# Side-chain chemistry at the interface with a Trm112 family protein

The site considered here, on a Trm112 family protein from Thermofilaceae, poses a mixed chemical problem. Much of it consists of loops, where hydrophobic side chains lie beside charged groups and exposed backbone. A binder must cover the nonpolar surface without depriving the polar groups of partners. All structures and outcomes below are computed rather than measured, so experiments might show different effects on binding.

Target sequence: MRYYALDVLACPYCHAFPLKLVVLEERRGPMKYPWPSKPFCDYVCAFRGVEVAKCESCECEECFSREVVSGVLVCPKCGRWFAVVEGVPQLLPDEARDFDAERALLSRFREKLERLDPEVARRVFEDSHARETR

Starting binder sequence: NLEEEFKELFKKYFGFSKFYIIFYNFFSILLSRFKEFKKEIKNDKSDEAYEIFSEAYSEALKEYSKKFSPKEKKELFDEFIDMMKGFRRILKKN

Co-folded model of the target and the binder:
Amino acid sequence: MRYYALDVLACPYCHAFPLKLVVLEERRGPMKYPWPSKPFCDYVCAFRGVEVAKCESCECEECFSREVVSGVLVCPKCGRWFAVVEGVPQLLPDEARDFDAERALLSRFREKLERLDPEVARRVFEDSHARETR
Amino acid sequence: NLEEEFKELFKKYFGFSKFYIIFYNFFSILLSRFKEFKKEIKNDKSDEAYEIFSEAYSEALKEYSKKFSPKEKKELFDEFIDMMKGFRRILKKN
């Protein structure tokens, strides 16, 4: 997943924007030049973690060379979480998700996730009712 | 004309994509929903467009999680994000 994807993604349930991103695994991907102008994003710079209006350059050249391989997207409104699996965010209805497969992937990063966001780690690994109820 | 601008954007980014027919079907859905909001766009704008695009993405990913390799899913996702950003630029100009 490119960081600039966050500028067009919303929660599939409550439509909150922007989603929170917790990066667990990043790689250097092919340099991306999809558009002539910078900053490339219009609303949020997920690479800098700020609104676009608050970053002069947003460091788009560096952003374009990076990919999120594994991570977690979190809705700021309803608190739902969605894994990034092999660069693809699992922004799907609950009935189409494989929560156990997503947790198995994220378990490889459990210590890192607990350090970066203990509440999200609890929802992913310890809150068995979040899978079924909310 | 927004419909013609969207068709030209679609040809530009997906005319040679192996995902062409898939994007065409979802593009048609996006246009039908977008037409419902045409008359109200003057006053309420980017938030509804993001909802439409996010819903279309979620439906596309749901469909393709069963049919494609991880590499193909990533390629489809990346192409879809580029299309969504192109659509937003058209909306911002109008």
């Amino acid at each position: 997943m490119r960081y600039y994807a966050l500028d067009v993604l919303a929660c599939p349930y409550c439509h909150a924007f922007p989603l929170k991103l917790v990066v667990l695994e990043e790689r250097r991907g092919p340099m991306k030049y999809p558009w002539p102008s910078k900053p490339f994003c219009d609303y949020v710079c997920a690479f800098r973690g700020v609104e676009v209006a608050k970053c002069e350059s947003c460091e788009c050249e560096e952003c374009f060379s990076r990919e999120v391989v594994s991570g977690v997207l979190v809705c700021p409104k309803c608190g739902r979480w969605f894994a990034v699996v092999e660069g693809v965010p699992q922004l799907l209805p609950d009935e189409a998700r494989d929560f156990d497969a997503e947790r198995a992937l994220l378990s490889r990063f459990r210590e890192k996730l607990e350090r970066l966001d203990p509440e999200v780690a609890r929802r992913v690994f310890e809150d068995s009712h979040a899978r079924e109820t909310r | 004309n927004l419909e013609e601008e969207f068709k030209e954007l679609f040809k530009k980014y997906f005319g040679f994509s192996k995902f062409y027919i898939i994007f065409y079907n979802f593009f048609s859905i996006l246009l039908s929903r977008f037409k419902e909001f045409k008359k109200e766009i003057k006053n309420d704008k980017s938030d509804e467009a993001y909802e439409i695009f996010s819903e279309a993405y979620s439906e596309a990913l749901k469909e393709y999680s069963k049919k494609f390799s991880p590499k193909e899913k990533k390629e489809l996702f990346d192409e879809f994000i580029d299309m969504m950003k192109g659509f937003r630029r058209i909306l911002k100009k109008n």

This 94-residue minibinder engages the target through helices 3 and 4. Helix 3 runs past target His15, Phe17 and the loop containing Leu91, while helix 4 covers target Ala5, Val8 and Leu9 and offers basic side chains to target Asp7 and Asp42. Each mutant is compared with the parent sequence, meaning the best design up to that point. Mutations always refer to the binder.

## The target-facing side of helix 4

D78V replaces an aspartate that only grazes target Arg2. Predicted affinity falls sharply, and the mutant cannot be placed reliably on the target. So faint a contact does not explain this, although valine's poor fit to helices, or the lost charge, may contribute.

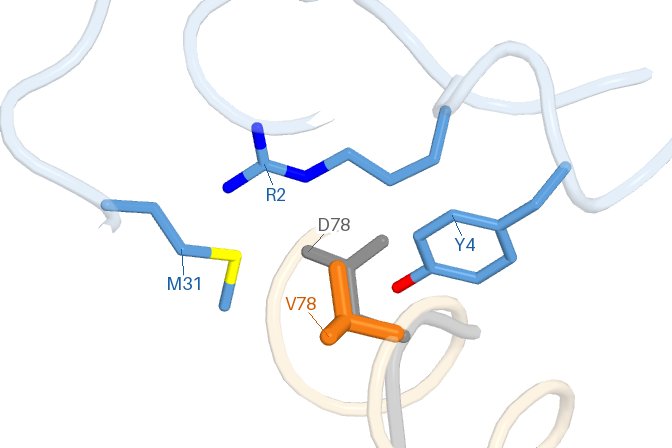
D78V near target Arg2, Tyr4 and Met31, with the old side chain gray, the new one orange and target residues blue. Only one of the repeated predictions is pictured each time, with dashes for its possible hydrogen bonds; the text goes by what most predictions agree on, which may be fewer bonds.

M84I/R89E alters a methionine that brushes target Val8 and an arginine that hydrogen-bonds to the backbone of target Phe40. Predicted affinity is essentially unchanged, and the parent sequence is retained. Ile84 rests against Val8, whereas Glu89 puts a negative charge near target Asp42, and binder Lys85 loses its backbone bond to target Tyr4. A gain and a loss may be cancelling.

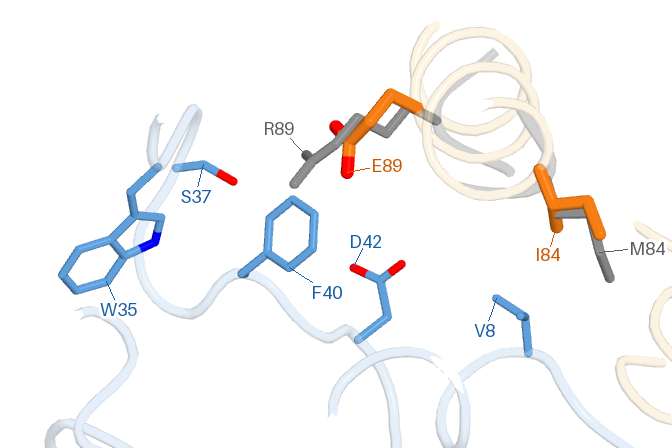
M84I/R89E with target Val8, Phe40 and Asp42.

## Helix 3 and its flanking contacts

Y50H exchanges a tyrosine lying against target Phe17. The mutant outperforms in silico and becomes the parent sequence. His50 keeps that contact, reaches target Val8 and Tyr43, and hydrogen-bonds to the backbone of target Asp7, although binder Lys85 gives up its bond to target Tyr4. The smaller polar ring probably suits a spot where aromatic surface adjoins exposed backbone.

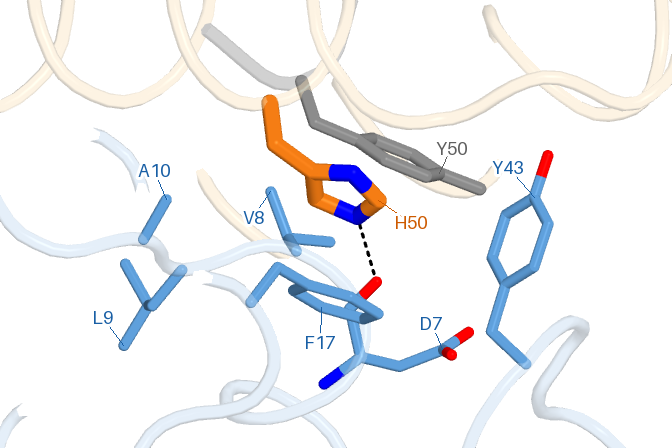
Y50H among target Asp7, Val8, Phe17 and Tyr43.

S54H enlarges a serine that touches target Ala10 and bonds to its backbone. The mutation is predicted to weaken binding. His54 preserves these interactions and adds target Pro12, but binder Tyr57 and Ser58 lose their backbone hydrogen bonds to target Pro89 and Leu91. The ring may prop helix 3 away from that loop.

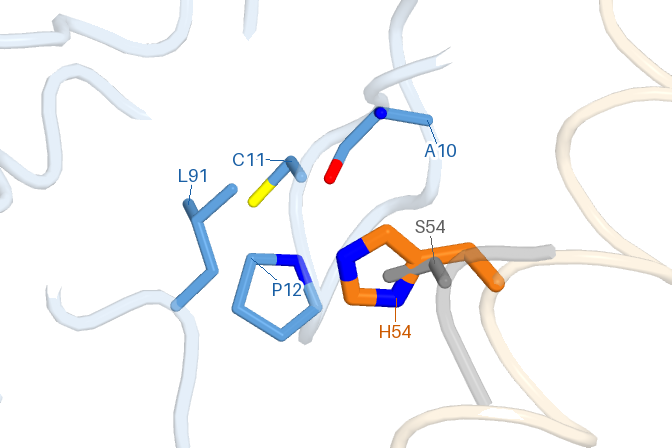
S54H beside target Ala10 and Pro12.

K74R concerns a lysine in helix 4 that forms a salt bridge with target Glu67 while lying near the like-charged target Arg27. Predicted affinity falls. Arg74 meets target Glu86 and Gly87 and remains near Arg27, but the bridge is gone. It apparently keeps the repulsion without the compensating attraction.

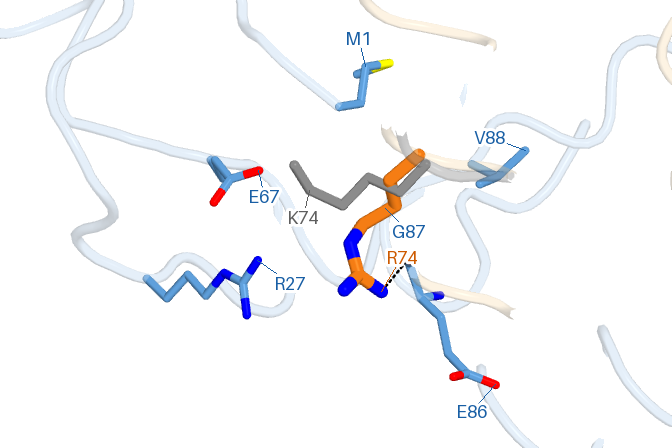
K74R with target Arg27, Glu67, Glu86 and Gly87.

K62L replaces a lysine resting on target Ala96. Predicted affinity rises markedly, and the mutation enters the parent sequence. Leu62 lies against target Leu92, plausibly burying nonpolar surface without bringing a charge along. Binder Glu55 also meets target His15. Meanwhile, binder His50 loses its contacts with target Asp7, Val8 and Tyr43, so these seem dispensable.

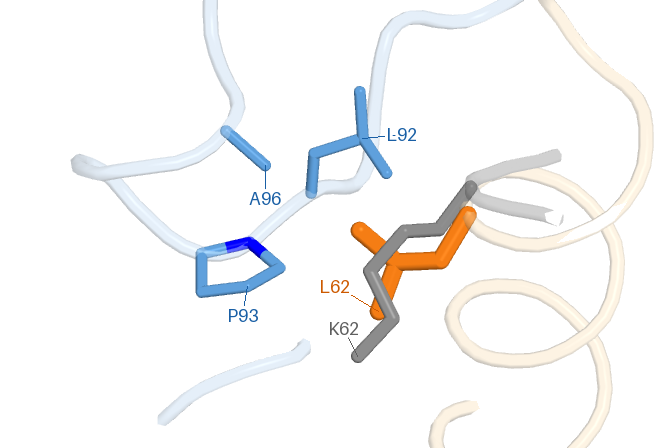
K62L near target Leu92 and Ala96.

M84F/K92R changes two helix 4 residues, a methionine against target Val8 and a lysine salt-bridged to target Asp42. This mutant underperforms in silico. Both interactions survive, and Arg92 adds a hydrogen bond to target Tyr43, but binder Ser54, Glu55 and Tyr57 each lose a contact. Added bulk may shift helix 3, though neither mutation can be singled out.

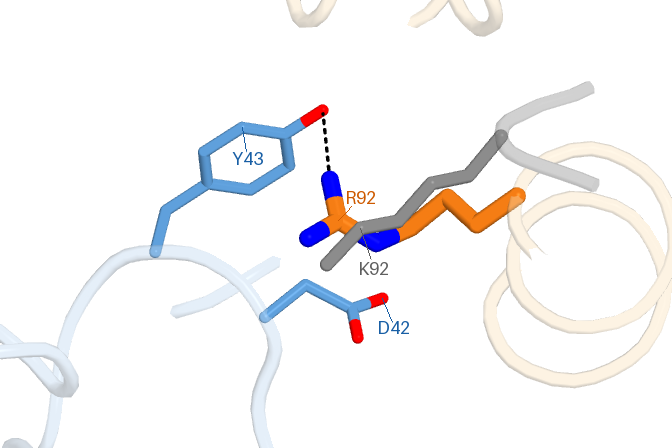
K92R with target Asp42 and Tyr43.

S54R acts on the serine that now touches target Ala10 and hydrogen-bonds to target His15. It is predicted to weaken binding greatly. Arg54 keeps the His15 bond and reaches the backbone of target Pro12, yet binder Tyr57 no longer nestles against target Leu9 and Pro89. As with histidine, a larger residue seems to make local contacts at its neighbour's expense.

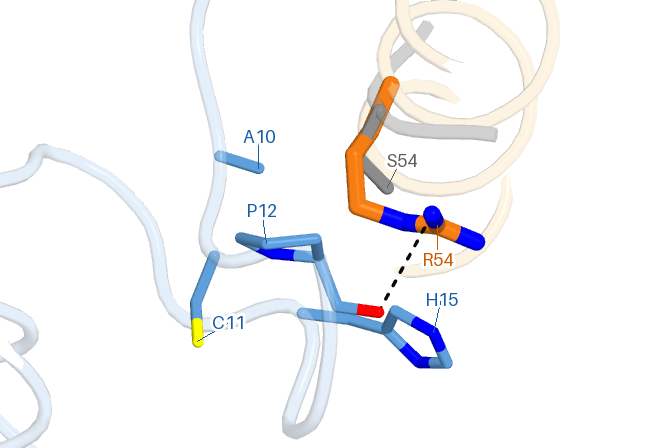
S54R beside target Ala10, Pro12 and His15.

S65W puts tryptophan in place of a serine with no persistent target partner. The mutant underperforms in silico by a wide margin. Trp65 covers target Val88 and Leu92, but binder Tyr57 loses its hydrogen bond to target Pro89, and binder Ser54 leaves target Ala10. The indole may act as a wedge under helix 3.

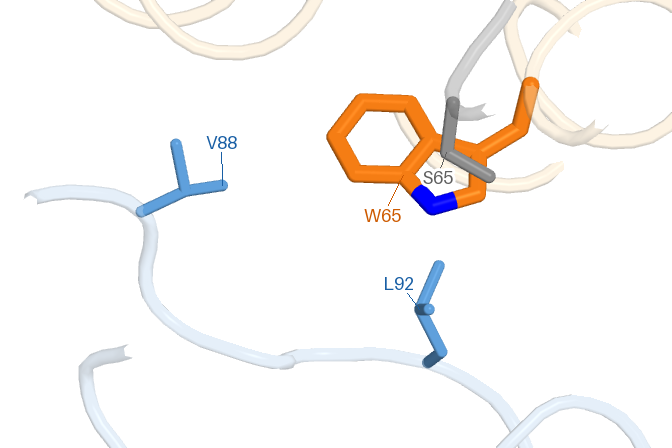
S65W against target Val88 and Leu92.

## Around the target's His15 and Leu91 loops

S58A/K66S removes a hydroxyl bonded to the backbone of target Leu91 and shortens a loop lysine that has no regular target contact. Predicted affinity rises, and both mutations join the parent sequence. Ala58 only skims target Leu91, Leu92 and Pro93, and Ser66 stays clear. Elsewhere, binder His50 reaches target Ala10, while binder Lys85 and Arg89 gain backbone bonds to target Phe40 and Pro39, respectively. The binder may settle better overall, but the credit cannot be assigned to either mutation.

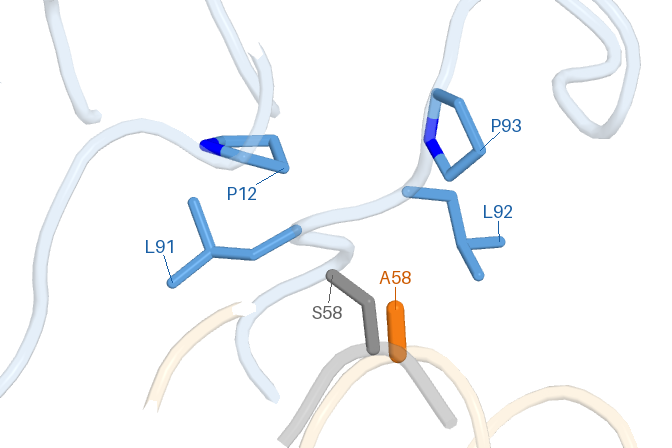
S58A near target Leu91, Leu92 and Pro93.

S54R/E55D alters the serine bonded to target His15 and an adjacent glutamate that now lacks a stable partner. Predicted affinity falls steeply. Arg54 bonds to His15 and leans on it, while Asp55 remains unengaged. Binder Phe53 loses target Val8, and binder Leu61 loses target Gln90 and Leu91. The earlier single mutant suggests that arginine is the main burden, although aspartate may add to it.

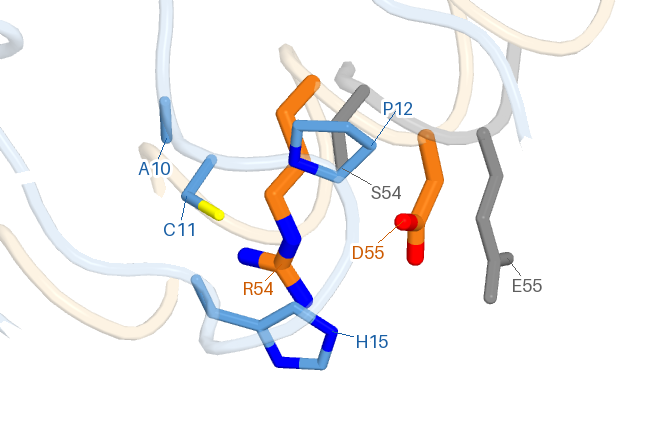
S54R/E55D with target Ala10, Pro12 and His15.

K73Q neutralizes a helix 4 lysine in marginal contact with target Val88. The mutation is predicted to weaken binding substantially. Gln73 is equally peripheral, but binder Leu61 leaves target Leu91, and the recently gained backbone bonds of binder Lys85 and Arg89 disappear. The local contacts offer no clear explanation.

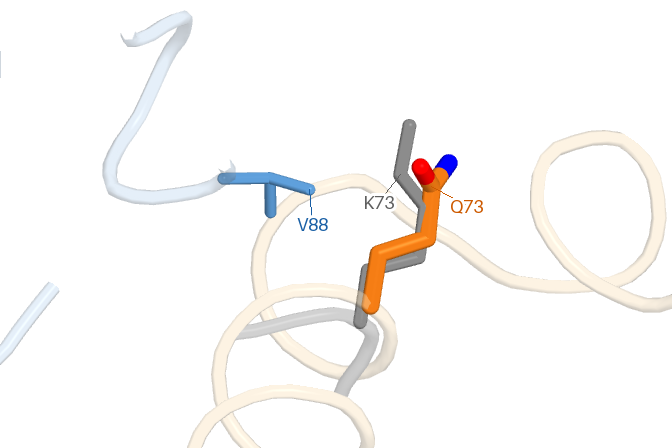
K73Q near target Val88.

Y57W replaces the tyrosine that lies against target Pro89 and Leu91 and hydrogen-bonds to the Pro89 backbone. In silico, the mutant underperforms badly. Trp57 merely brushes these residues and target Val88, makes no equivalent bond, and is accompanied by binder Leu61 leaving target Gln90 and Leu91. The larger ring probably cannot reproduce tyrosine's fit.

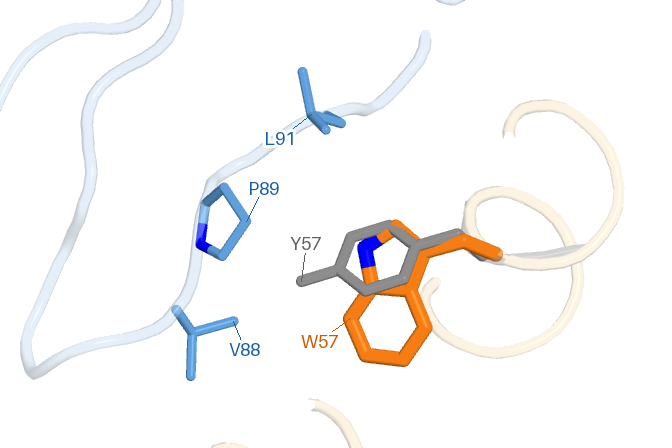
Y57W with target Val88, Pro89 and Leu91.

E55D/Y57F shortens the unengaged glutamate and removes the hydroxyl through which that tyrosine bonds to target Pro89. Predicted affinity falls far below that of the parent sequence. Phe57 still fits against target Leu9, Pro89 and Leu91, and Asp55 grazes target His15. Both replacements of Tyr57 lose the hydrogen bond, which suggests that it matters, although E55D prevents a clean attribution here.

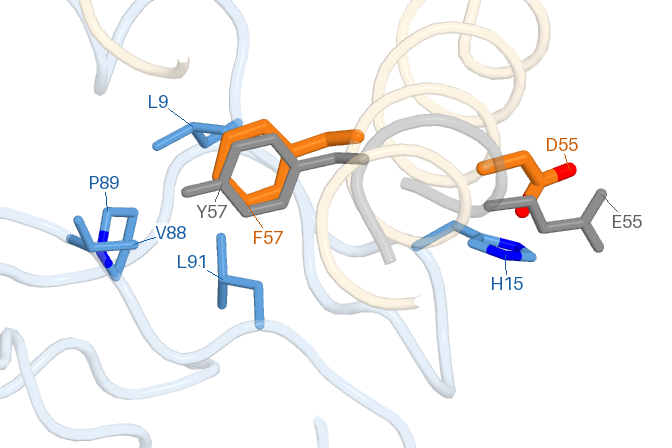
E55D/Y57F with target Leu9, His15, Pro89 and Leu91.

## The margins of the interface

R89E, this time alone, reverses the charge of an arginine that now rests on target Phe40, bonds to the backbone of target Pro39 and Phe40, and pairs with target Asp42. Predicted affinity falls. Glu89 has only glancing contact with target Trp35 and Asp42; a carboxylate can neither donate to backbone carbonyls nor pair with aspartate. The neutral result of M84I/R89E may reflect compensation by isoleucine, or the fewer interactions Arg89 had then.

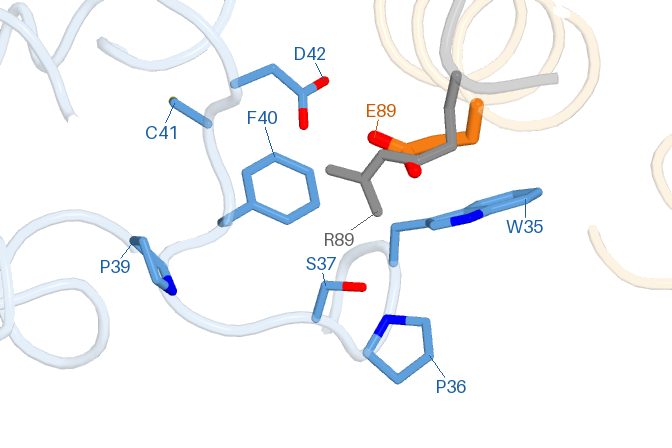
R89E beside target Trp35, Pro39, Phe40 and Asp42.

S46K lengthens a helix 3 serine that has no consistent target contact in this parent sequence. The mutant underperforms heavily in silico. Lys46 reaches target Tyr43, but binder His50 trades target Ala10 for Val8 and Tyr43, binder Leu61 leaves target Leu91, and binder Leu9 leaves target Trp35. The long side chain may tilt the binder on the site.

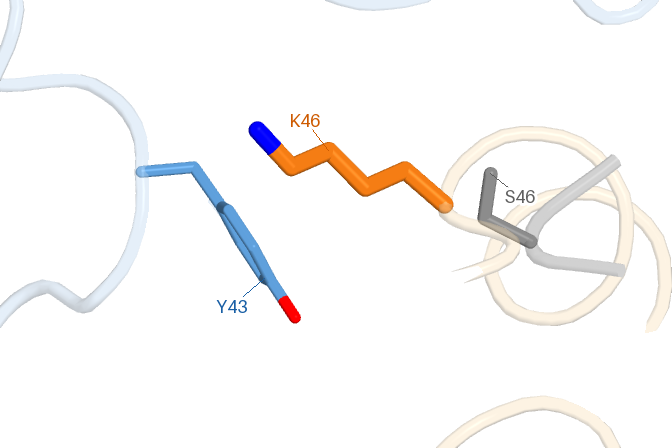
S46K against target Tyr43.

S65W returns on the updated parent sequence, where the serine is still free of lasting target contacts. Once more, predicted affinity falls sharply. Trp65 again covers target Val88 and Leu92 while binder Tyr57 loses its bond to target Pro89, and binder Leu9 and Tyr13 also part from target Trp35. The repetition supports the idea that bulk here displaces more valuable interactions.

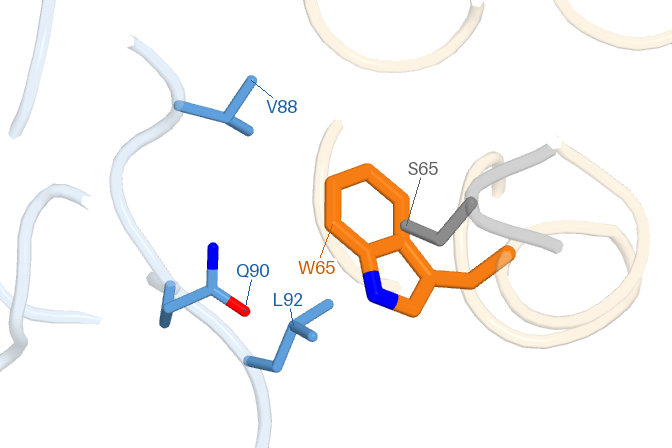
S65W with target Val88, Gln90 and Leu92.

F87E introduces a charge in place of a helix 4 phenylalanine that does not regularly touch the target. It is predicted to weaken binding severely, and no trustworthy arrangement of the complex emerges. Interface contacts cannot account for this. The phenylalanine may support the binder's own hydrophobic core, where glutamate would be costly.

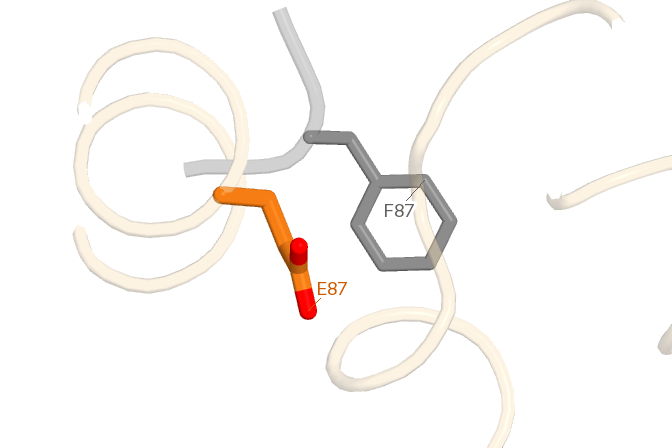
F87E, with no target residue near enough to be drawn.

F77V shrinks a phenylalanine lying against target Val88. The mutant underperforms in silico. Val77 keeps that contact, but binder Leu61 shifts from target Gln90 and Leu91 toward Val88, and binder Glu79 loses its salt bridge with target Lys32. The ring probably fills space that holds helices 3 and 4 in position.

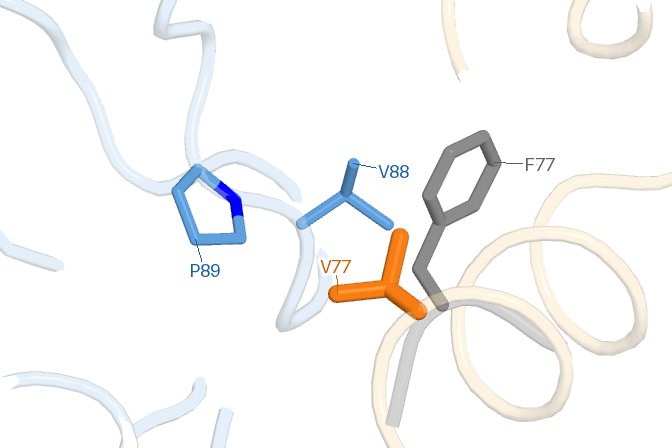
F77V near target Val88 and Pro89.

## What the target asks of a binder

The best design carries Y50H/S58A/K62L/K66S. It far outperforms the starting binder in silico, and its interface is predicted with confidence.

Its sequence is: NLEEEFKELFKKYFGFSKFYIIFYNFFSILLSRFKEFKKEIKNDKSDEAHEIFSEAYAEALLEYSSKFSPKEKKELFDEFIDMMKGFRRILKKN

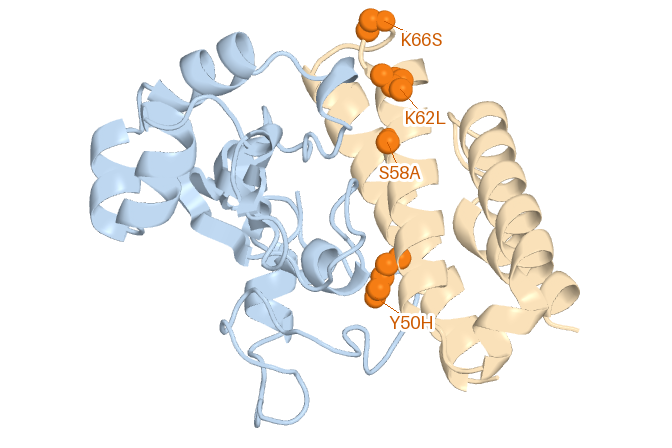
The final complex, with the target pale blue, the binder pale orange and side chains that differ from the start as orange spheres.

On helix 3, the predictions favor histidine at position 50, against target Ala10, His15 and Phe17, and a small serine at 54, bonded to His15. Tyrosine at 57 supplies both a ring and a hydrogen bond for the target's Pro89–Leu91 segment. Leucines at 61 and 62 cover target Leu92, with the mutation at 62 giving the largest predicted gain. Ala58 and Ser66 are favored as a pair.

On helix 4, binder Phe77, Ile81 and Met84 provide hydrophobic cover for target Val88, Ala5, Leu9 and Val8. Complementary charges surround them: binder Lys74 meets target Glu67, binder Glu79 and Asp82 meet target Lys32, and binder Lys85, Arg89 and Lys92 meet target Asp7 or Asp42. Binder Arg88 bonds to the target's Asp7 backbone, and Leu9 and Tyr13 of helix 1 rest on target Trp35, though several of these positions are never varied.

The predictions argue against bulk at binder positions 46, 54 and 65, tryptophan at 57, arginine at 74, valine at 77 and an acid at 89. They also favor keeping binder Lys73, Asp78 and Phe87, despite their scant direct contact. Above all, they disfavor new contacts that pull Tyr57 and Leu61 away from the target's Pro89–Leu91 segment.